# Substitutions in a nanobody designed against FlgN

The target was the flagellar protein FlgN from a Clostridiaceae bacterium: MPGDLLAEKLIKALQYEYRTYLEILKIAEKKTDALVKNDAVEVSKITEEEKVMAEQTVKLNQVREQILRSLAEAYDQDYKTLTIEKLKQIVEEPYKNQLGDLQKKMSDLLGKLKTRNGINQKLIENAIRYLDFNIQLLAGPEPAAPTYSKSGTEVSGSSKRSLLDVRY

The starting nanobody, numbered sequentially along its chain, was: QLQLVESGGGLVQAGGSLRLSCTASGFPANMGWFRQGPGKEREFVASIHVITDSTYYADSVKGRFTISRDNAKNTLYLQMNSLKSEDTAVYYCAASRLVEPTLRDKVDYWGKGTRVTVSS

A model of the two together, with the target as the first chain:
């Protein structure tokens, strides 16, 4: 049945996304250790690993979006409003239970990743502030232009949807 | 620690058919088949994308070989028809850890191989 085959493909895509985010979490944990140790070489290496995994998430998101378009057509739904929660109400077992399990596992994992990324971002921000302080200390007090202290905070003020966005 | 176990190799006359199987013990991404003939380097035969089921074949086997898989059994198949003496090789099941790059470009896991001999 086309709907059943599409549901199987969606579940497989979500399983591979879950595995990918599991690896991203492990990489993010390694990044915390490297940042605490101030190991710039290791941080650079880990950043390259992050790029590889980010490329995986982009490809998996594209595959998931195509499957969702096909599912929307098969079940006479609007692709733009179709969510995993709505699909759980439409598909039959065993796919309903499998989607629910993956949704919970992914939600828990992305919560952990968001927390870990927040820690890493604070460590990076603290390193930038420490560098700015040391520049000011070494150069001596100049009449401080407020712009120097403000330029350090603009980078942390907004985030865009990225590899943590699992919708679509 | 993903393991790949091939079966189904053997002796077959030219023009005959043979079906290879490969069972994975883990959760691989893309899967496929490579082969190594006597005195030759290992070469790509066929692969199947883990999610889309898109299939890819070496030119030398197009139209004669069919790759497929059974998700319930976690098993990959290679149906080989119209076999030729040049198909004589050890056939290796292969898998990738990641969805990208494709299996033709990067293999992360190899099976131990199964021997196929095509007699004239």
């Amino acid at each position: 049945m086309p709907g059943d085959l599409l549901a199987e493909k969606l579940i497989k895509a979500l399983q591979y996304e879950y595995r990918t985010y599991l690896e991203i979490l492990k990489i993010a944990e390694k990044k915390t250790d490297a940042l605490v140790k101030n190991d710039a070489v290791e941080v650079s290496k880990i950043t390259e690993e992050e790029k590889v995994m980010a490329e995986q998430t982009v490809k998996l998101n594209q595959v998931r979006e195509q499957i969702l378009r096909s599912l929307a057509e098969a079940y006479d739904q609007d692709y733009k409003t179709l969510t995993i929660e709505k699909l759980k109400q439409i598909v039959e077992e065993p796919y309903k239970n499998q989607l629910g399990d993956l949704q919970k596992k992914m939600s828990d994992l992305l919560g952990k990743l968001k927390t870990r990324n927040g820690i890493n971002q604070k460590l990076i921000e603290n390193a930038i502030r420490y560098l700015d302080f040391n520049i000011q200390l070494l150069a001596g007090p100049e009449p401080a232009a407020p712009t120097y202290s403000k330029s350090g905070t603009e980078v942390s003020g907004s985030s865009k949807r990225s590899l943590l966005d699992v919708r679509y | 620690q993903l393991q790949l176990v091939e079966s189904g190799g053997g002796l077959v006359q030219a023009g005959g058919s043979l079906r290879l199987s490969c069972t994975a013990s883990g959760f691989p991404a893309n899967m496929g088949w490579f082969r190594q003939g006597p005195g030759k380097e290992r070469e790509f035969v066929a692969s199947i994308h883990v999610i889309t089921d898109s299939t890819y074949y070496a030119d030398s086997v197009k139209g004669r070989f069919t790759i497929s898989r059974d998700n319930a059994k976690n098993t990959l198949y290679l149906q080989m028809n119209s076999l030729k003496s040049e198909d004589t090789a050890v056939y290796y099941c292969a898998a990738s850890r990641l969805v990208e790059p494709t299996l033709r470009d990067k293999v992360d896991y190899w099976g131990k191989g199964t021997r196929v001999t095509v007699s004239s």

All structures and changes in binding came from prediction, and none was measured.

## Step 1: P28Y

P28Y sharply decreased predicted affinity. Binder P28 had formed a backbone hydrogen bond with target Y16, whereas the variant could not be placed reliably on FlgN. Proline's rigid ring may have held the loop in a suitable shape.

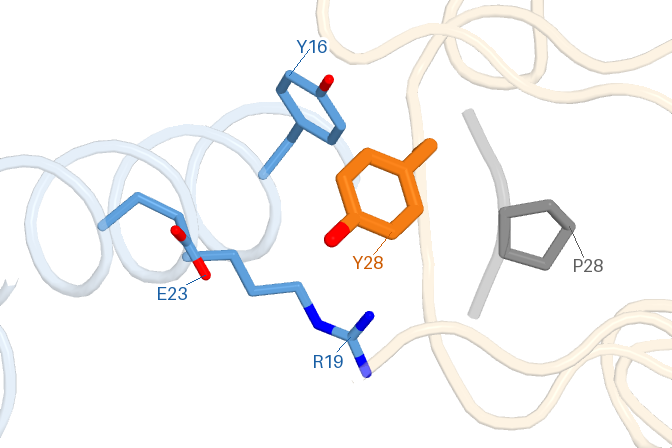
P28Y near target Y16, R19 and E23, with the old side chain gray, the new one orange and target residues blue. The close-ups each come from a single predicted structure, whose polar contacts are dashed; the text goes by what most predictions agree on, which may be fewer bonds.

## Step 2: L98D

L98D ranked far lower than the starting design. The leucine had rested against target M53 and Q56, and with aspartate no dependable complex emerged. A charged group was probably a poor replacement for this nonpolar packing.

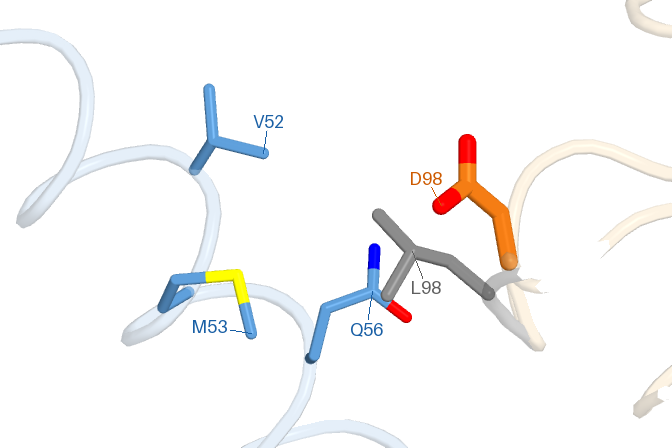
L98D, superimposed on the earlier design's pose, with target V52, M53 and Q56.

## Step 3: T52V

The calculation strongly disfavored T52V, leaving the starting design as the running best. Binder T52 had only grazed target K9 and V63, yet the variant's placement became uncertain. Valine is similar in shape but lacks the hydroxyl, which may have mattered, although the contacts did not explain so large a loss.

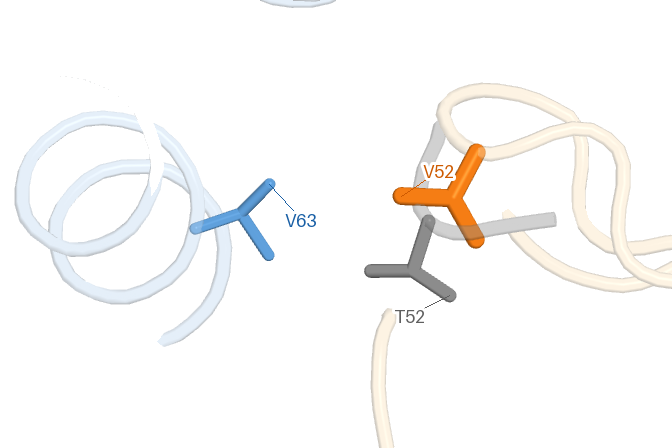
T52V beside target V63.

## Step 4: A29P+H49F+E100G

A29P+H49F+E100G increased predicted affinity and became the running best. Binder P29 packed against target Y16, which alanine had only brushed, and F49 reached target V63, where histidine had lacked a steady partner. G100 gave up the glutamate's packing against target K59 and its backbone hydrogen bond with Q56.

Elsewhere, binder F27 and R97 gained backbone hydrogen bonds with target Y16 and Q56, respectively, and V99 settled against Q56. Binder I51 lost its packing with target K12, as did L98 with M53. The new nonpolar contacts plausibly outweighed the losses, but no substitution could be credited individually.

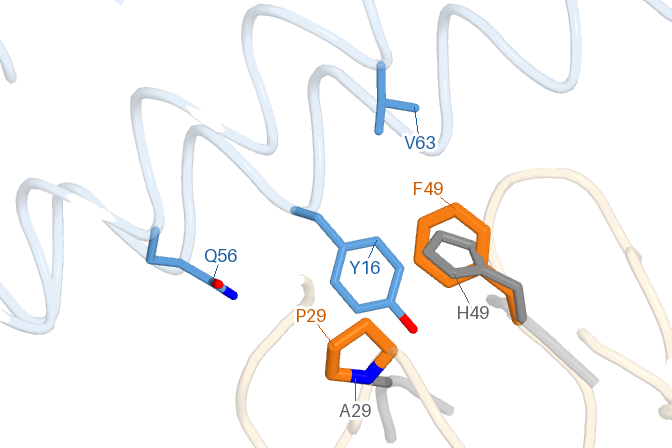
A29P and H49F with target Y16, Q56 and V63.

## Step 5: P29I

P29I ranked higher than the running best and was carried forward. Like proline, isoleucine lay against target Y16, while binder I51 gained packing with target V63. The larger, branched side chain may have fitted the aromatic ring better and helped seat the neighboring loop.

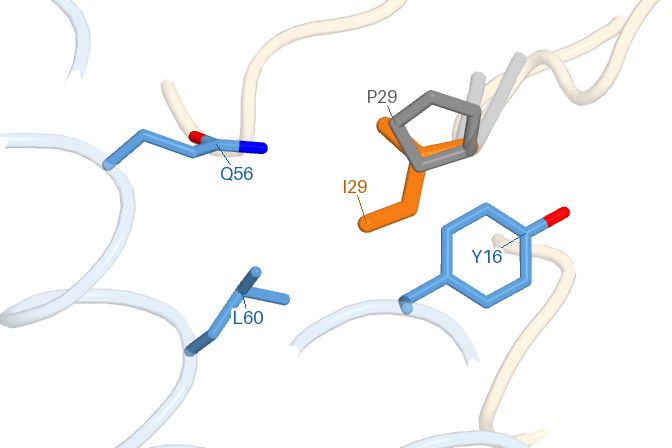
P29I with target Y16, Q56 and L60.

## Step 6: F27S

Predicted affinity decreased with F27S, which was not kept. The phenylalanine had packed against target Y16 and R19, but serine retained only R19. Binder I51 also lost a backbone hydrogen bond with target K12. A small polar side chain apparently could not cover the same surface as the ring.

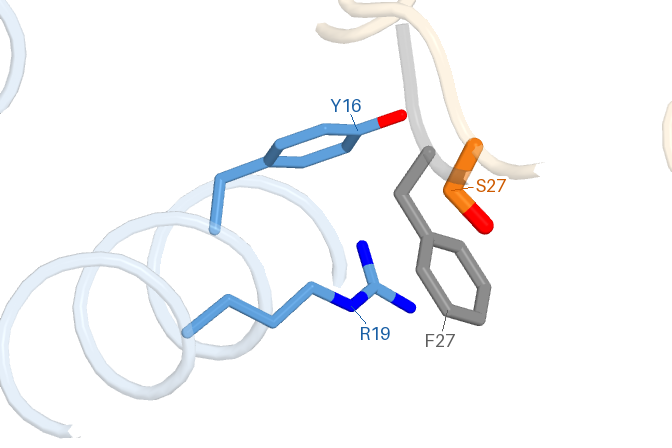
F27S beside target Y16 and R19.

## Step 7: G100S

G100S was favored by the calculation and joined the running best. Serine, like glycine, made only glancing contact with target K59, and binder V99 lost its packing against target Q56. The contacts therefore did not account for the gain, though serine may have made the loop less flexible.

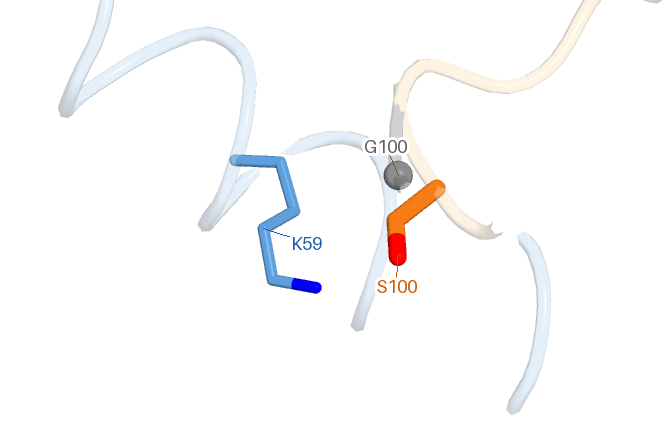
G100S near target K59.

## Step 8: V99M

V99M ranked lower than the running best. Methionine preserved valine's backbone hydrogen bond with target Q56 and its packing against K59 and L60, while adding a backbone hydrogen bond with K59 and contact with V63. The extra contacts thus brought no net benefit, perhaps because a long, flexible side chain cost more to hold in place than compact valine.

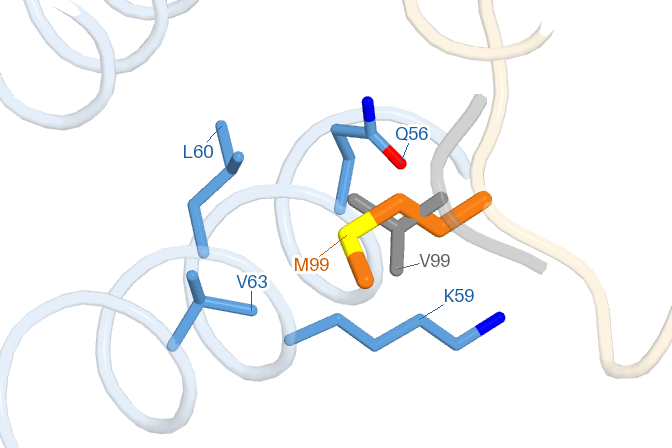
V99M among target Q56, K59, L60 and V63.

## Step 9: T52I+D53N+V99T

T52I+D53N+V99T caused a large decrease in predicted affinity, and no trustworthy binding geometry was found. In the running best, T52 had a backbone hydrogen bond with target K9, D53 formed a salt bridge with K12, and V99 lay against K59 and L60. Losing the charge, putting a hydroxyl beside leucine or again replacing T52 could each have contributed.

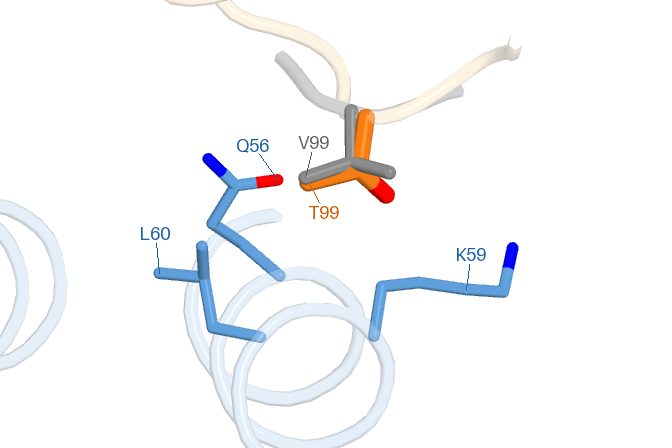
V99T, overlaid on the earlier design's pose, with target Q56, K59 and L60.

## Step 10: I51V+L98D+S100D

I51V+L98D+S100D was heavily disfavored, and its contacts could not be assigned reliably. Binder I51 had packed against target A13, Y16 and V63, and L98 against V52 and Q56, while S100 had scarcely met K59. L98D was a likely contributor, given its effect alone in step 2, but the other substitutions could not be cleared.

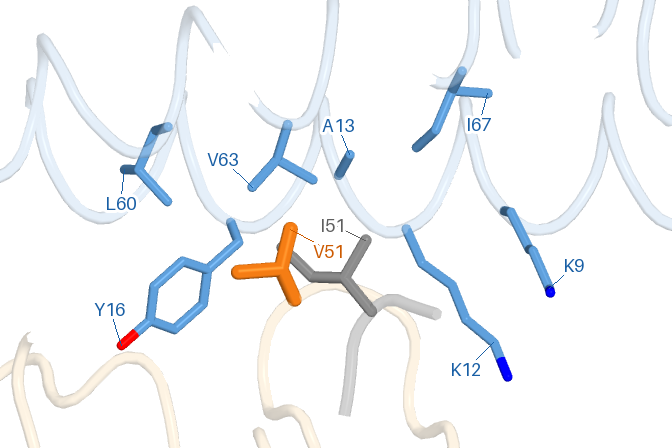
I51V with surrounding target residues, including A13, Y16 and V63.

## Step 11: F49W

With F49W, the design ranked far below the running best. Phenylalanine had sat against target V63, whereas the tryptophan variant had no well-defined position on FlgN. The site seemed to accommodate a phenyl ring but not the bulkier indole.

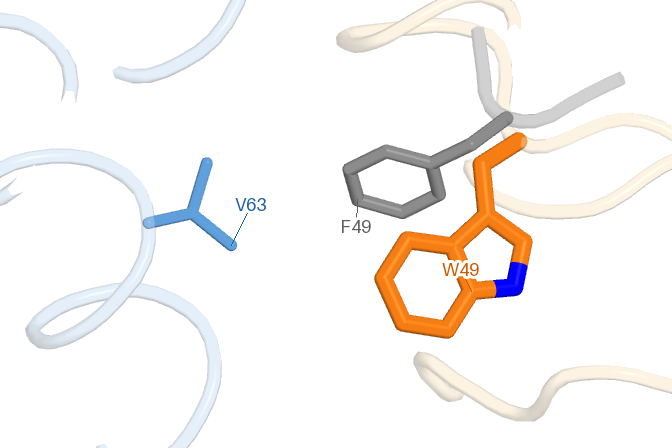
F49W beside target V63.

## Step 12: I51W+D53F+L98F

Predicted affinity decreased steeply with I51W+D53F+L98F, and the modelled complex became unreliable. Large rings replaced the aliphatic side chains that had met target A13, Y16, V63, V52 and Q56, and the charge paired with target K12 was removed. Crowding and loss of the salt bridge were both plausible causes.

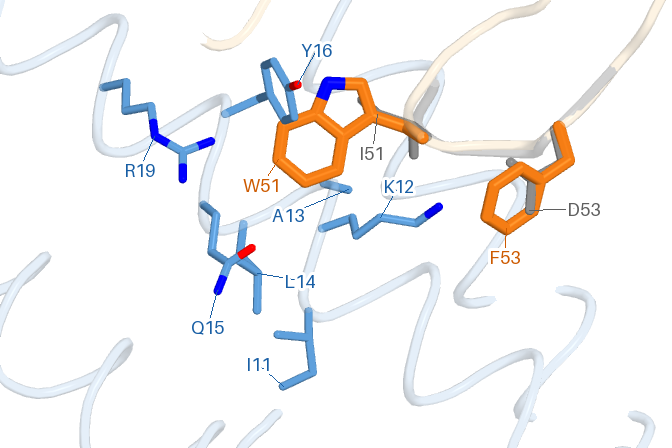
I51W and D53F, placed on the earlier design's pose, with target residues including K12, A13 and Y16.

## Step 13: F27I+P28G+R97Q

F27I+P28G+R97Q ranked much lower and yielded no credible arrangement on the target. It removed the ring lying against target Y16 and R19, the proline that probably stiffened that loop, and the positive charge that formed a salt bridge with target E23. Their separate costs could not be resolved.

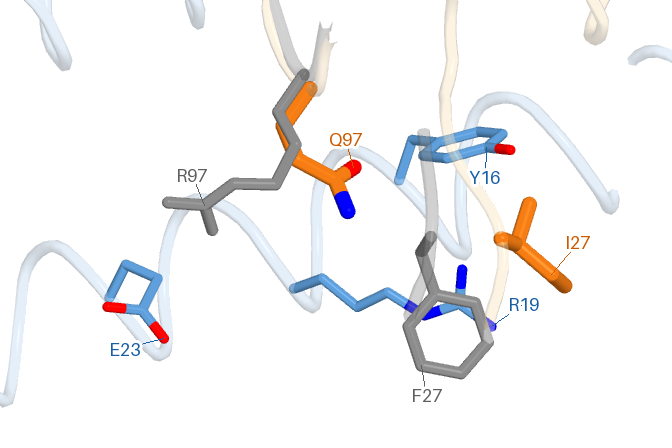
F27I and R97Q with target Y16, R19 and E23.

## Step 14: I29A

I29A, a return to the starting residue, was strongly disfavored by the calculation. Alanine still touched target Y16, but binder I51 lost its packing against target V63. This mirrored step 5 and suggested that bulk at position 29 supported the interface beyond its own contact.

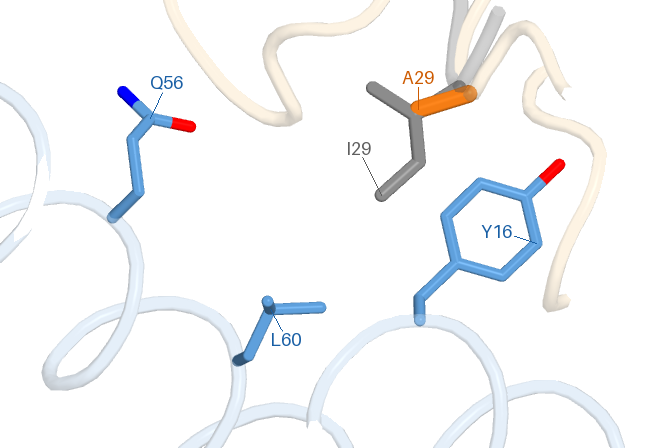
I29A with target Y16, Q56 and L60.

## Step 15: F27G

F27G greatly decreased predicted affinity. Without the side chain that had covered target Y16 and R19, the nanobody could not be positioned with any certainty. The penalty was more severe than for serine, possibly because glycine also gave up R19 and loosened the loop.

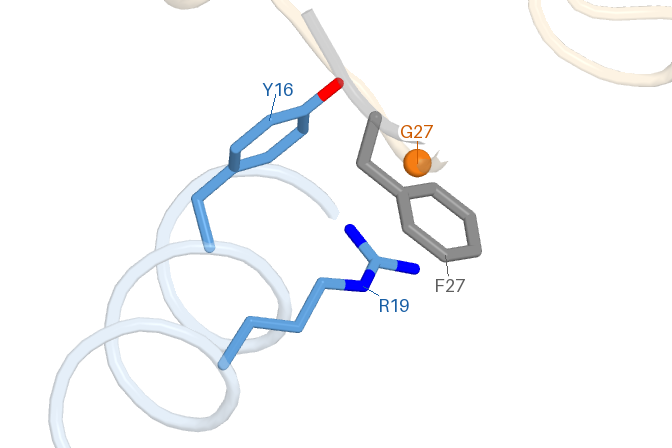
F27G, superimposed on the earlier design's pose, with target Y16 and R19.

## Step 16: F27M

F27M ranked lower, so phenylalanine was retained. Methionine still packed against target Y16 and R19, and the contacts alone did not explain the difference. A flat, rigid ring may have matched the tyrosine and arginine better than a flexible chain.

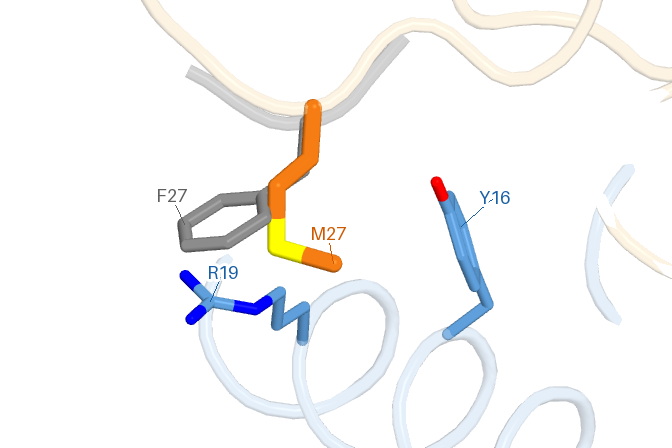
F27M beside target Y16 and R19.

## The final design and the preferences of FlgN

The best design overall carried A29I+H49F+E100S, accumulated through steps 4, 5 and 7. It ranked far higher than the starting nanobody, and its interface was predicted with confidence.

Its sequence was: QLQLVESGGGLVQAGGSLRLSCTASGFPINMGWFRQGPGKEREFVASIFVITDSTYYADSVKGRFTISRDNAKNTLYLQMNSLKSEDTAVYYCAASRLVSPTLRDKVDYWGKGTRVTVSS

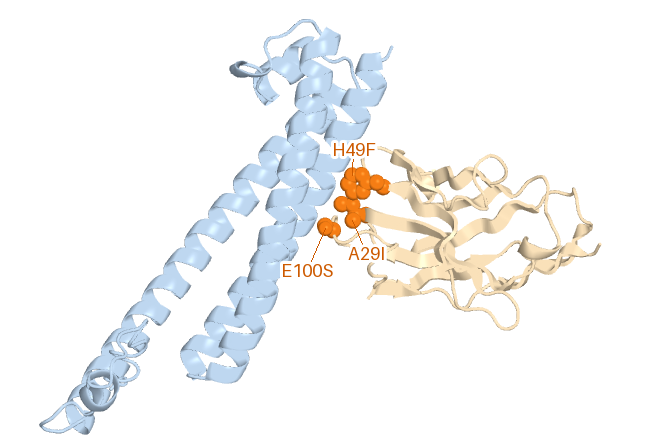
The final complex, with FlgN pale blue, the nanobody pale orange and side chains differing from the start as orange spheres.

The predictions favored closely sized nonpolar side chains against the target's helices. Target Y16 was best served by an aromatic ring at binder position 27, which also covered R19, and by isoleucine at 29, with V50 and I51 alongside. Binder F49 and I51 met target V63, while L98 and V99 covered V52, Q56, K59 and L60. Complementary charges accompanied this packing, binder D53 with target K12 and R97 with E23, although neither was tested alone. Proline at 28 and threonine at 52 were worth preserving, and serine was preferred to glycine at 100.

The calculations argued against shrinking binder positions 27 or 29, enlarging F49 or V99, and placing a negative charge at 98. They favored side chains that fitted the surface, even over one that touched more of it.